Target, a Fur family transcriptional regulator from Oxalobacter: MNRSSQYQTRHRKTLFSYLESLSGKHVTASDIHHHFQQLGISIGMSTIYRHLERMIDEGLVNQYLLDKTDAACFEYVGSHQEDEKTSCFHFKCESCGKLIHLHCDELGLIQDHLLKKHGLDINSLRTVLYGSCTQCMNSSHR

Starting design, a 66-residue minibinder: PSEEERRARDYGFSQLFLRYREIRRRSRAGEDLEALLREFRAFAAQYPDPAVKQMAEDFLEMLRND

In silico complex, binder last:
């Protein structure tokens, strides 16, 4: 691997700490970039993706692609014990089109129930819940 | 930028990353690097957003130095 960033150890540590603090929550690379900006750290998108790639190859991060029109999402899974996974489901608002990442233990319980009691393994990568987000519901009365 | 512009930009970033990994794997497996770089550049041309274009140039440089 080349060394295009001479300070990649600091960038990697910052990225790792951010993702670890969000354990079980999906974020986009733009969310990660925003976090670096909030800390006053200049970093390019290619550098963020290079660090994500290394973490994916090491098994610390999962990448999810749910629709050909949606950006990839990333989730830290590296320090997970086998029983602390949060389910990765998505909600898409039919009014504004926003794709919302659901980190919800209750959905994980439903997924486990379907597998254990009905022999059905939900493909969470293809599961999207549709409806209206509260922002759109509150705005519709204008 | 609008919400639609942000989604398109983020989509472009994701697509470039996936193609970059594929091309790097093929380069490491012995495929001709110059042909792979042309393939990547042609793929990246469909994304006009300046930030995505910059990412594409960065990935091209990373491929050359791999």
């Amino acid at each position: 691997m080349n060394r295009s960033s001479q300070y990649q150890t600091r960038h990697r540590k910052t990225l790792f700490s951010y993702l670890e603090s969000l354990s079980g929550k999906h974020v986009t690379a733009s969310d990660i970039h925003h976090h670096f900006q909030q800390l006053g750290i200049s970093i390019g998108m290619s550098t963020i993706y290079r660090h994500l790639e290394r973490m994916i190859d090491e098994g610390l991060v999962n990448q999810y692609l749910l629709d050909k029109t949606d950006a990839a999402c990333f989730e830290y899974v590296g320090s997970h014990q086998e029983d602390e996974k949060t389910s990765c489901f998505h909600f898409k608002c039919e009014s504004c089109g926003k794709l919302i990442h659901l980190h919800c233990d209750e959905l994980g319980l439903i997924q486990d129930h379907l597998l254990k009691k009905h022999g059905l393994d939900i493909n969470s990568l293809r599961t999207v819940l549709y409806g209206s987000c509260t922002q759109c519901m509150n705005s519709s009365h204008r | 930028p609008s919400e639609e512009e942000r989604r398109a930009r983020d989509y472009g970033f994701s697509q470039l990353f996936l193609r970059y990994r594929e091309i790097r794997r093929r380069s490491r497996a012995g495929e001709d690097l110059e042909a792979l770089l042309r393939e990547f550049r042609a793929f990246a041309a469909q994304y006009p957003d300046p930030a995505v274009k910059q990412m594409a140039e960065d990935f091209l440089e990373m491929l050359r130095n791999d």

The site combines a helical face of the target (M45, S46, Y49, R50, E53, I56, D57) with nearby strands and loops. Binder helix 1 lays F13 and F17 against target Y49, offers R21 and R24 to the acidic patch at target E53 and D57, and reaches the loops through Y11, S14 and L18. Binder helix 3 brings M55, D58, F59 and M62 to the area around target S46 and R50.

Every structure and effect on binding here is a computed estimate, presumably reasonable but never measured. Each trial mutates the reference, meaning the best design so far, and is compared with it.

## Trial 1

Q: Tighter or looser predicted binding after F17I and D58N?

A: Far looser, so the starting design remains the reference. Binder F17 lies against target Y49, E53, I56 and Q63, while binder D58 hydrogen-bonds to target S46. The variant cannot be placed reliably, leaving its contacts unknown. Isoleucine may fill the ring's space poorly, but either mutation could be responsible.

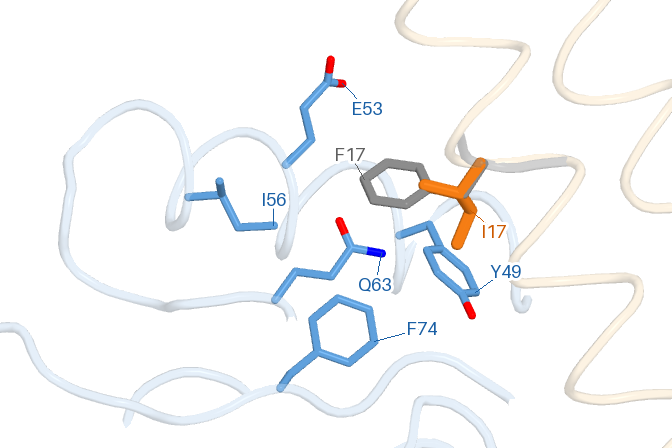
F17I, laid onto the reference pose near target Y49, E53 and Q63, with the old side chain gray, the new one orange and target residues blue. Each close-up shows one of several predicted models, with close polar atoms joined by dashes; some don't hold up in repeat predictions, and the text doesn't count them.

## Trial 2

Q: With L18Y, would the binder be expected to hold the target more firmly?

A: No, about as firmly as before, and the reference stands. Binder L18 rests on L65 in a target loop, whereas tyrosine only grazes target R126. The leucine contact seems to contribute little.

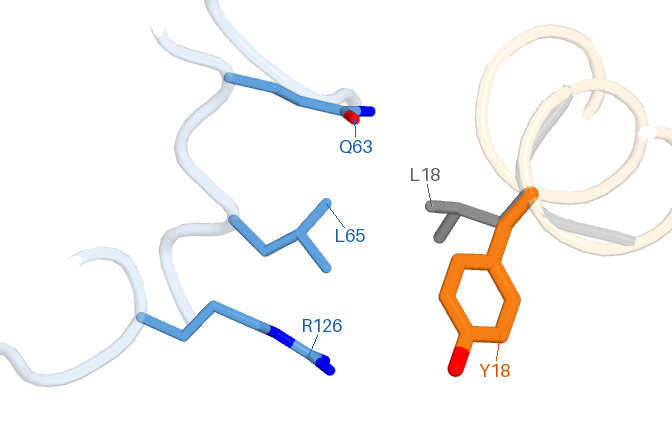
L18Y with target Q63, L65 and R126.

## Trial 3

Q: Could M62W give the binder a tighter hold?

A: Yes, a far tighter predicted hold, and this becomes the reference. On helix 3, methionine touches target R50, while tryptophan covers both R50 and S46. Its broad ring plausibly buries more surface and suits arginine's flat, charged end. Helix 1 may benefit too: binder Y20 gains a hydrogen bond to target E53, and both Y20 and R24 now press against that residue.

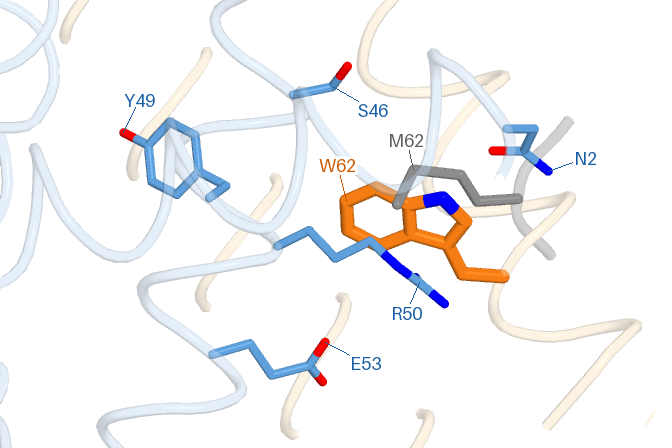
M62W with target S46, Y49, R50 and E53.

## Trial 4

Q: Is predicted binding enhanced by F17Y with M55I?

A: No, it is greatly diminished, and neither is kept. Binder F17 sits among target Y49, E53, I56, Q63 and F74, and binder M55 meets target M45, S46 and Y49. No trustworthy arrangement emerges for the variant. Burying tyrosine's hydroxyl could be costly, as could fitting isoleucine's branch into a helix.

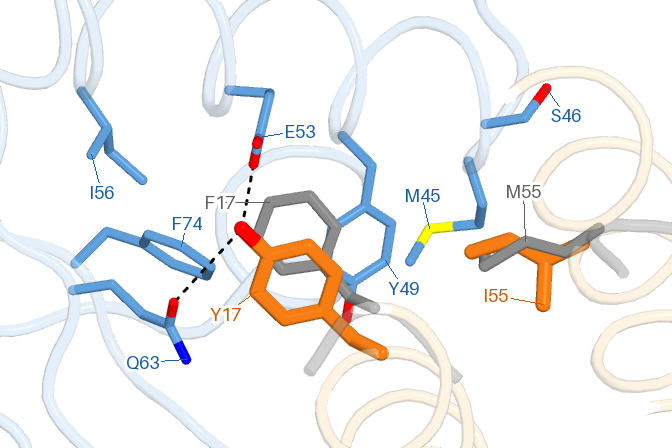
F17Y and M55I with target M45, S46, Y49, I56 and F74.

## Trial 5

Q: How does predicted affinity change with Y20K and R21Y?

A: It falls, and the reference stays. At binder position 20, lysine replaces tyrosine's hydrogen bond and packing with a salt bridge to the same target residue, E53. At 21, tyrosine gives up arginine's salt bridges to target E53 and D57, instead touching E53 and I56 and hydrogen-bonding to D57. The acidic patch may prefer ring and charge in their original places.

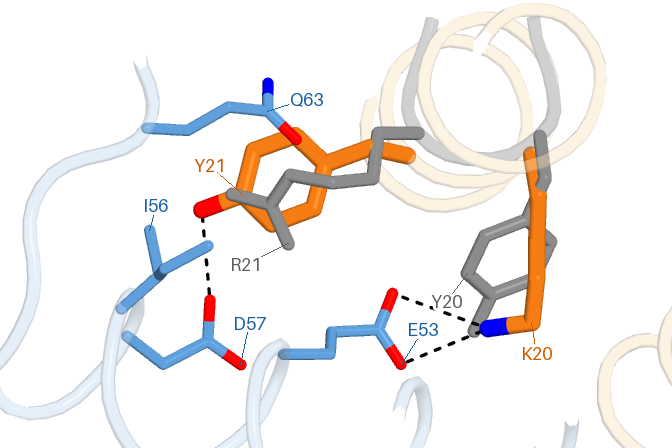
Y20K and R21Y with target E53, I56 and D57.

## Trial 6

Q: Tighter or looser predicted binding after L18E?

A: Neither, really, so leucine stays. Glutamate preserves the contact with target L65 and adds a hydrogen bond to target Q63. The cost of drawing a charged group away from water may cancel that gain.

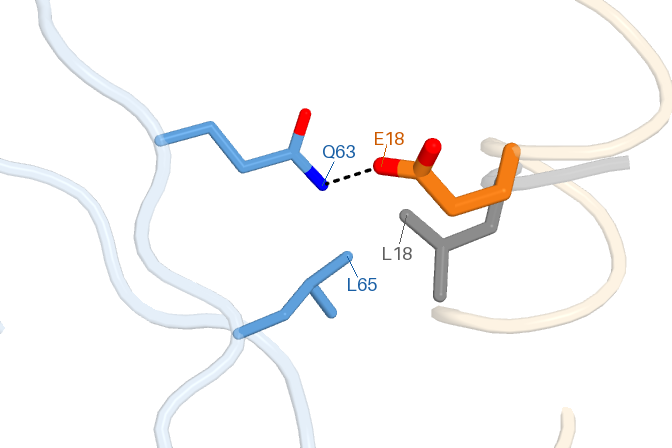
L18E with target Q63 and L65.

## Trial 7

Q: If the binder carried L18F, would its modelled grip be firmer?

A: No, about as firm as before, and the mutation is dropped. Phenylalanine only brushes target Q63 and L65, where leucine sits against L65. Binder R21 gains contact with target I56, and binder W62 with target Y49, to no evident net benefit.

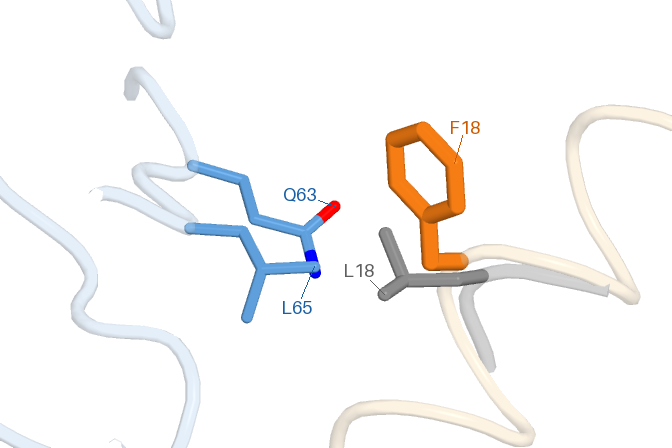
L18F with target Q63 and L65.

## Trial 8

Q: Could W62E tighten the binder's hold?

A: No, the predicted hold is looser, so tryptophan stays. Glutamate forms a salt bridge with target R50 but leaves target S46. Despite small gains elsewhere, binder F17 also loses target I56 and Q63, and binder Y20 its hydrogen bond to target E53. Broad coverage appears to be worth more here than pairing charges.

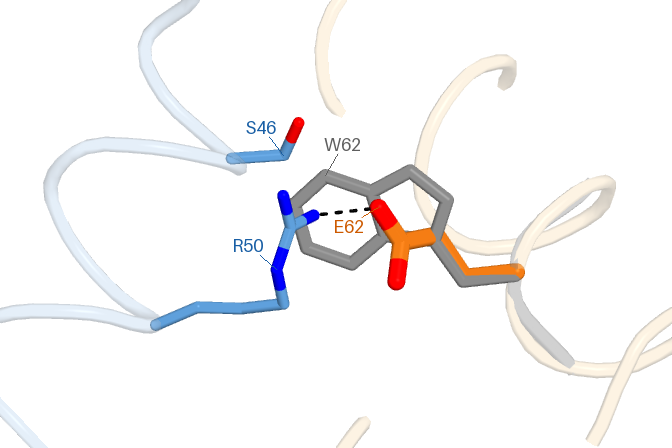
W62E with target S46 and R50, the old binder laid onto the new pose.

## Trial 9

Q: Does F17H enhance predicted binding?

A: No, it diminishes it, and the reference holds. Histidine retains target Y49 but loses E53, I56, Q63 and F74, and binder Y20 parts from target E53. A smaller, more polar ring probably fills this partly hydrophobic hollow less well.

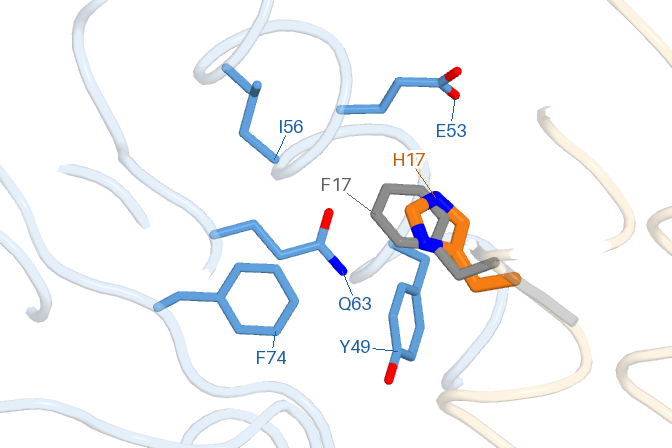
F17H with target Y49, E53, I56, Q63 and F74.

## Trial 10

Q: What happens to predicted affinity with D10N and D58E?

A: It holds steady, and neither is adopted. Binder N10 hydrogen-bonds to target S30 as aspartate does, suggesting that this bond needs no charge. Binder E58 still touches target S46 but loses the hydrogen bond, while binder W62 gains contact with target Y49.

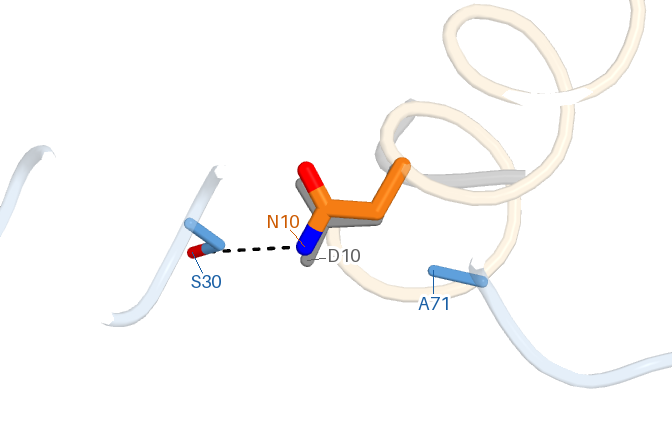
D10N with target S30 and A71.

## Trial 11

Q: Tighter or looser predicted binding after R21K and M55S?

A: Far looser, and both are discarded. Binder K21 touches target E53 without arginine's salt bridges to E53 and D57. Binder S55 merely skims target M45 and S46 and no longer reaches Y49. Binder F17 and Y20 lose contacts too. Arginine's wide charged tip and methionine's nonpolar bulk may both matter, but the trial cannot separate them.

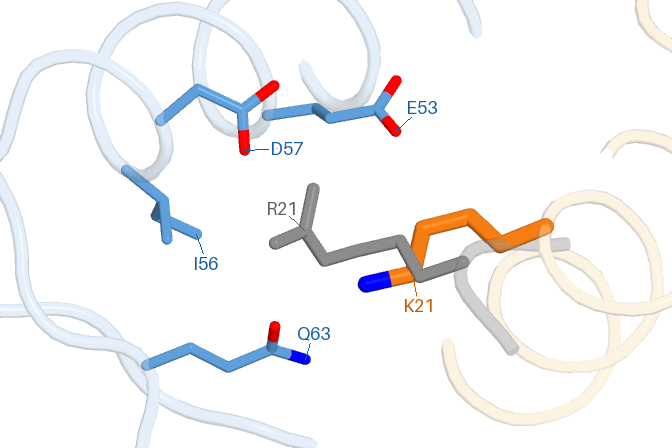
R21K with target E53, I56 and D57.

## Trial 12

Q: With R7K, would the binder be expected to hold on more firmly?

A: No, about as firmly, so arginine stays. Neither side chain at this early helix 1 position makes lasting contact with the target, and the positive charge is preserved.

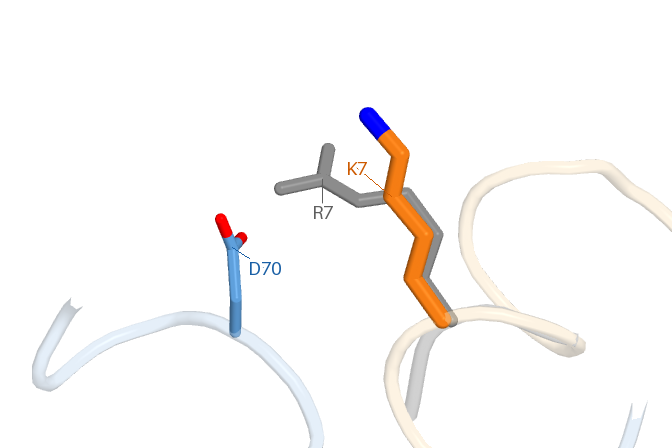
R7K with target D70.

## Trial 13

Q: Could D10N with S14T give a tighter hold?

A: No, a looser hold is predicted, and the reference remains. The contacts do not explain it: binder position 10 still hydrogen-bonds to target S30, and position 14 still touches target A71 and A72 and bonds to the A72 backbone. Since D10N is tolerated alongside D58E in trial 10, suspicion falls on threonine, whose extra methyl may crowd the loop or strain the helix.

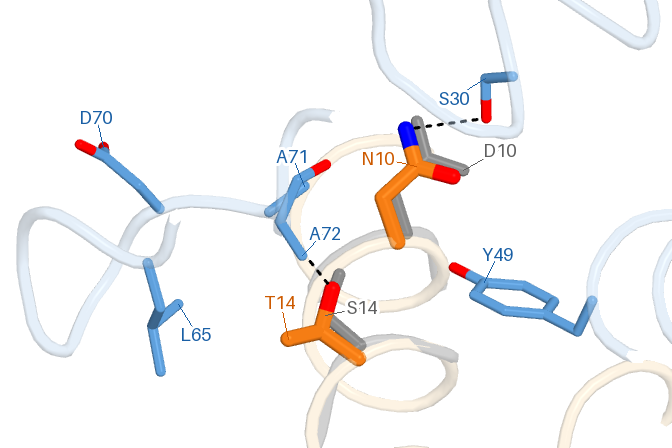
S14T and D10N with target S30, A71 and A72.

## Trial 14

Q: Is predicted binding enhanced by G12A with M55L?

A: Yes, enhanced, and both enter the reference. Binder L55 keeps methionine's contacts with target S46 and Y49, though not M45, and binder W62 gains target Y49. Binder position 12 has no lasting target contact before or after. Alanine may steady helix 1, and leucine may offer a less flexible nonpolar surface, but neither can be credited alone.

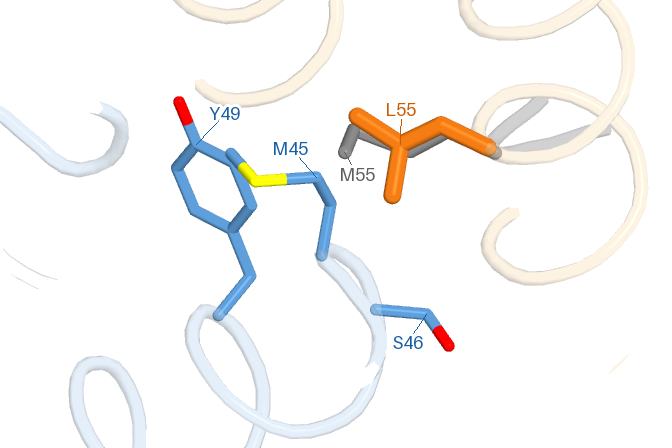
M55L with target M45, S46 and Y49.

## Trial 15

Q: How does predicted affinity respond to D10E and F17W?

A: It rises, making this variant the reference. The longer binder E10 shifts its hydrogen bond from target S30 to T28 while still touching S30. Binder W17 keeps target Y49, E53, Q63 and F74, loses I56, and adds a hydrogen bond to Q63. Binder S14 stops packing against target A72. A large ring with an NH donor plausibly suits a hollow with a polar rim, though E10 may share the credit.

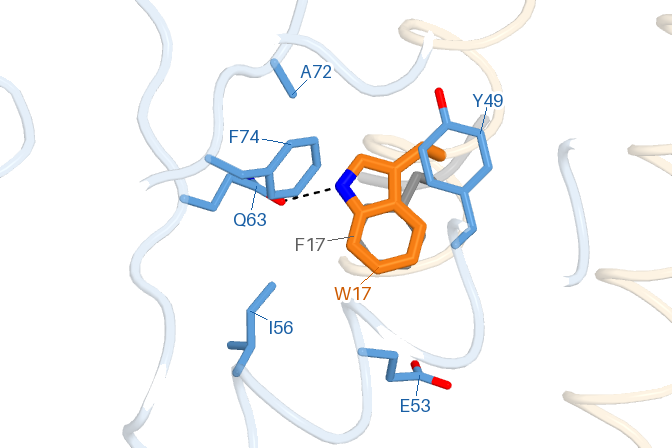
F17W with target Y49, E53, I56, Q63 and F74.

## Trial 16

Q: Tighter or looser predicted binding after W17F and R19M?

A: Far looser, so the reference is unchanged. Binder F17 regains target I56 but cannot hydrogen-bond to target Q63. New bonds from binder E10 to target S30 and binder Y11 to the target K68 backbone do not compensate. Binder position 19 has no lasting target contact either way, yet the drop seems larger than reversing F17W would explain, so R19 may support the binder's own structure.

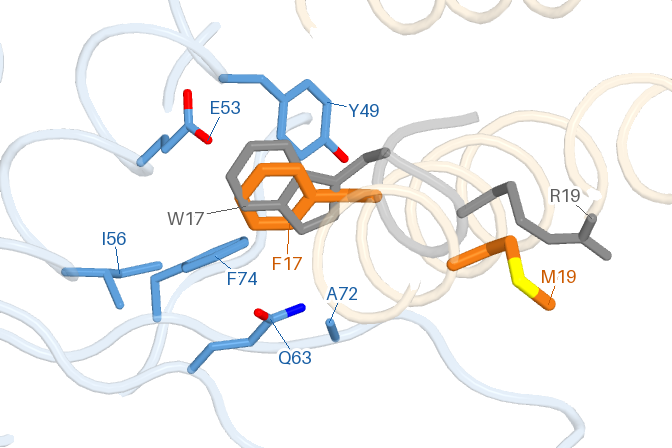
W17F and R19M with target Y49, I56, Q63 and F74.

## Trial 17

Q: If the binder carried L18H, would it be predicted to hold more firmly?

A: No, less firmly, and leucine is retained. Both side chains lie against target L65 and A72, so the contacts offer no explanation. Tyrosine, glutamate and phenylalanine are tolerated in earlier references, and the position may be less forgiving now that binder W17 is its neighbour.

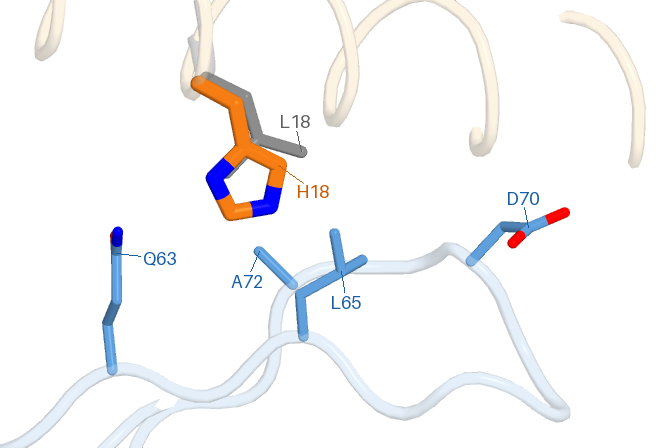
L18H with target Q63, L65, D70 and A72.

## Trial 18

Q: Could Y20F with F59A strengthen the hold?

A: No, the predicted hold is far looser, and neither is kept. Lacking the hydroxyl, binder F20 loses the hydrogen bond to target E53 and hardly reaches it. Binder A59 loses phenylalanine's contact with target Y49. The bonds from binder E10 to target T28 and binder W17 to target Q63 also vanish, suggesting a wider shift that either mutation could cause.

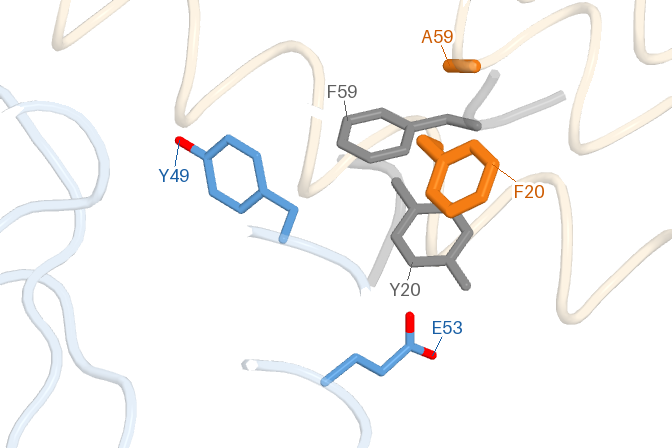
Y20F and F59A with target Y49 and E53.

## The resulting design

The best design overall: PSEEERRAREYAFSQLWLRYREIRRRSRAGEDLEALLREFRAFAAQYPDPAVKQLAEDFLEWLRND

It carries D10E, G12A, F17W, M55L and M62W. Its interface is modelled with confidence, and its predicted binding is far stronger than the starting design's.

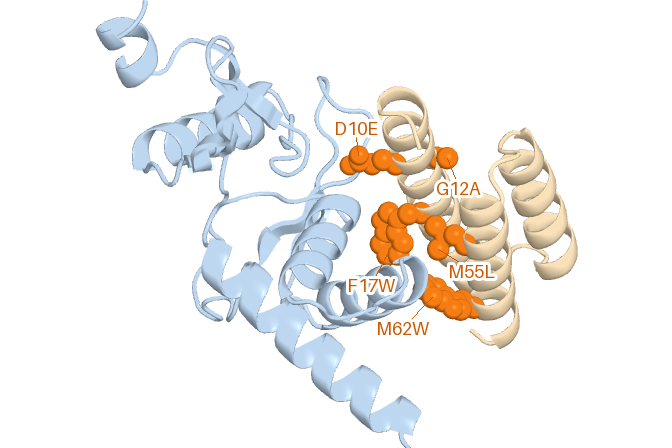
The whole final complex, with the target pale blue, the binder pale orange and the side chains that differ from the start as orange spheres.

## What this target wants

The predictions favor large aromatic side chains at binder positions 17 and 62. W62, covering target S46, Y49 and R50, is the only gain traced to a single mutation. W17 fills the hollow by target Y49 and F74 and hydrogen-bonds to Q63. Binder F13, L55 and F59 complete a nonpolar surround for target Y49.

At target E53 and D57, the favored arrangement is a hydrogen-bonding tyrosine at binder position 20 with arginines at 21 and 24. Toward the target loops, it is a small serine at binder position 14 and a polar side chain at 10. Nothing tried at binder position 18 improves on leucine.

The predictions argue against histidine at binder positions 17 and 18 and glutamate at 62. With less certainty, because the mutations come in pairs, they also disfavor isoleucine or tyrosine at 17, threonine at 14, isoleucine or serine at 55, alanine at 59, and replacing R19, Y20 or R21. Above all, they discourage trading broad packing for a new salt bridge.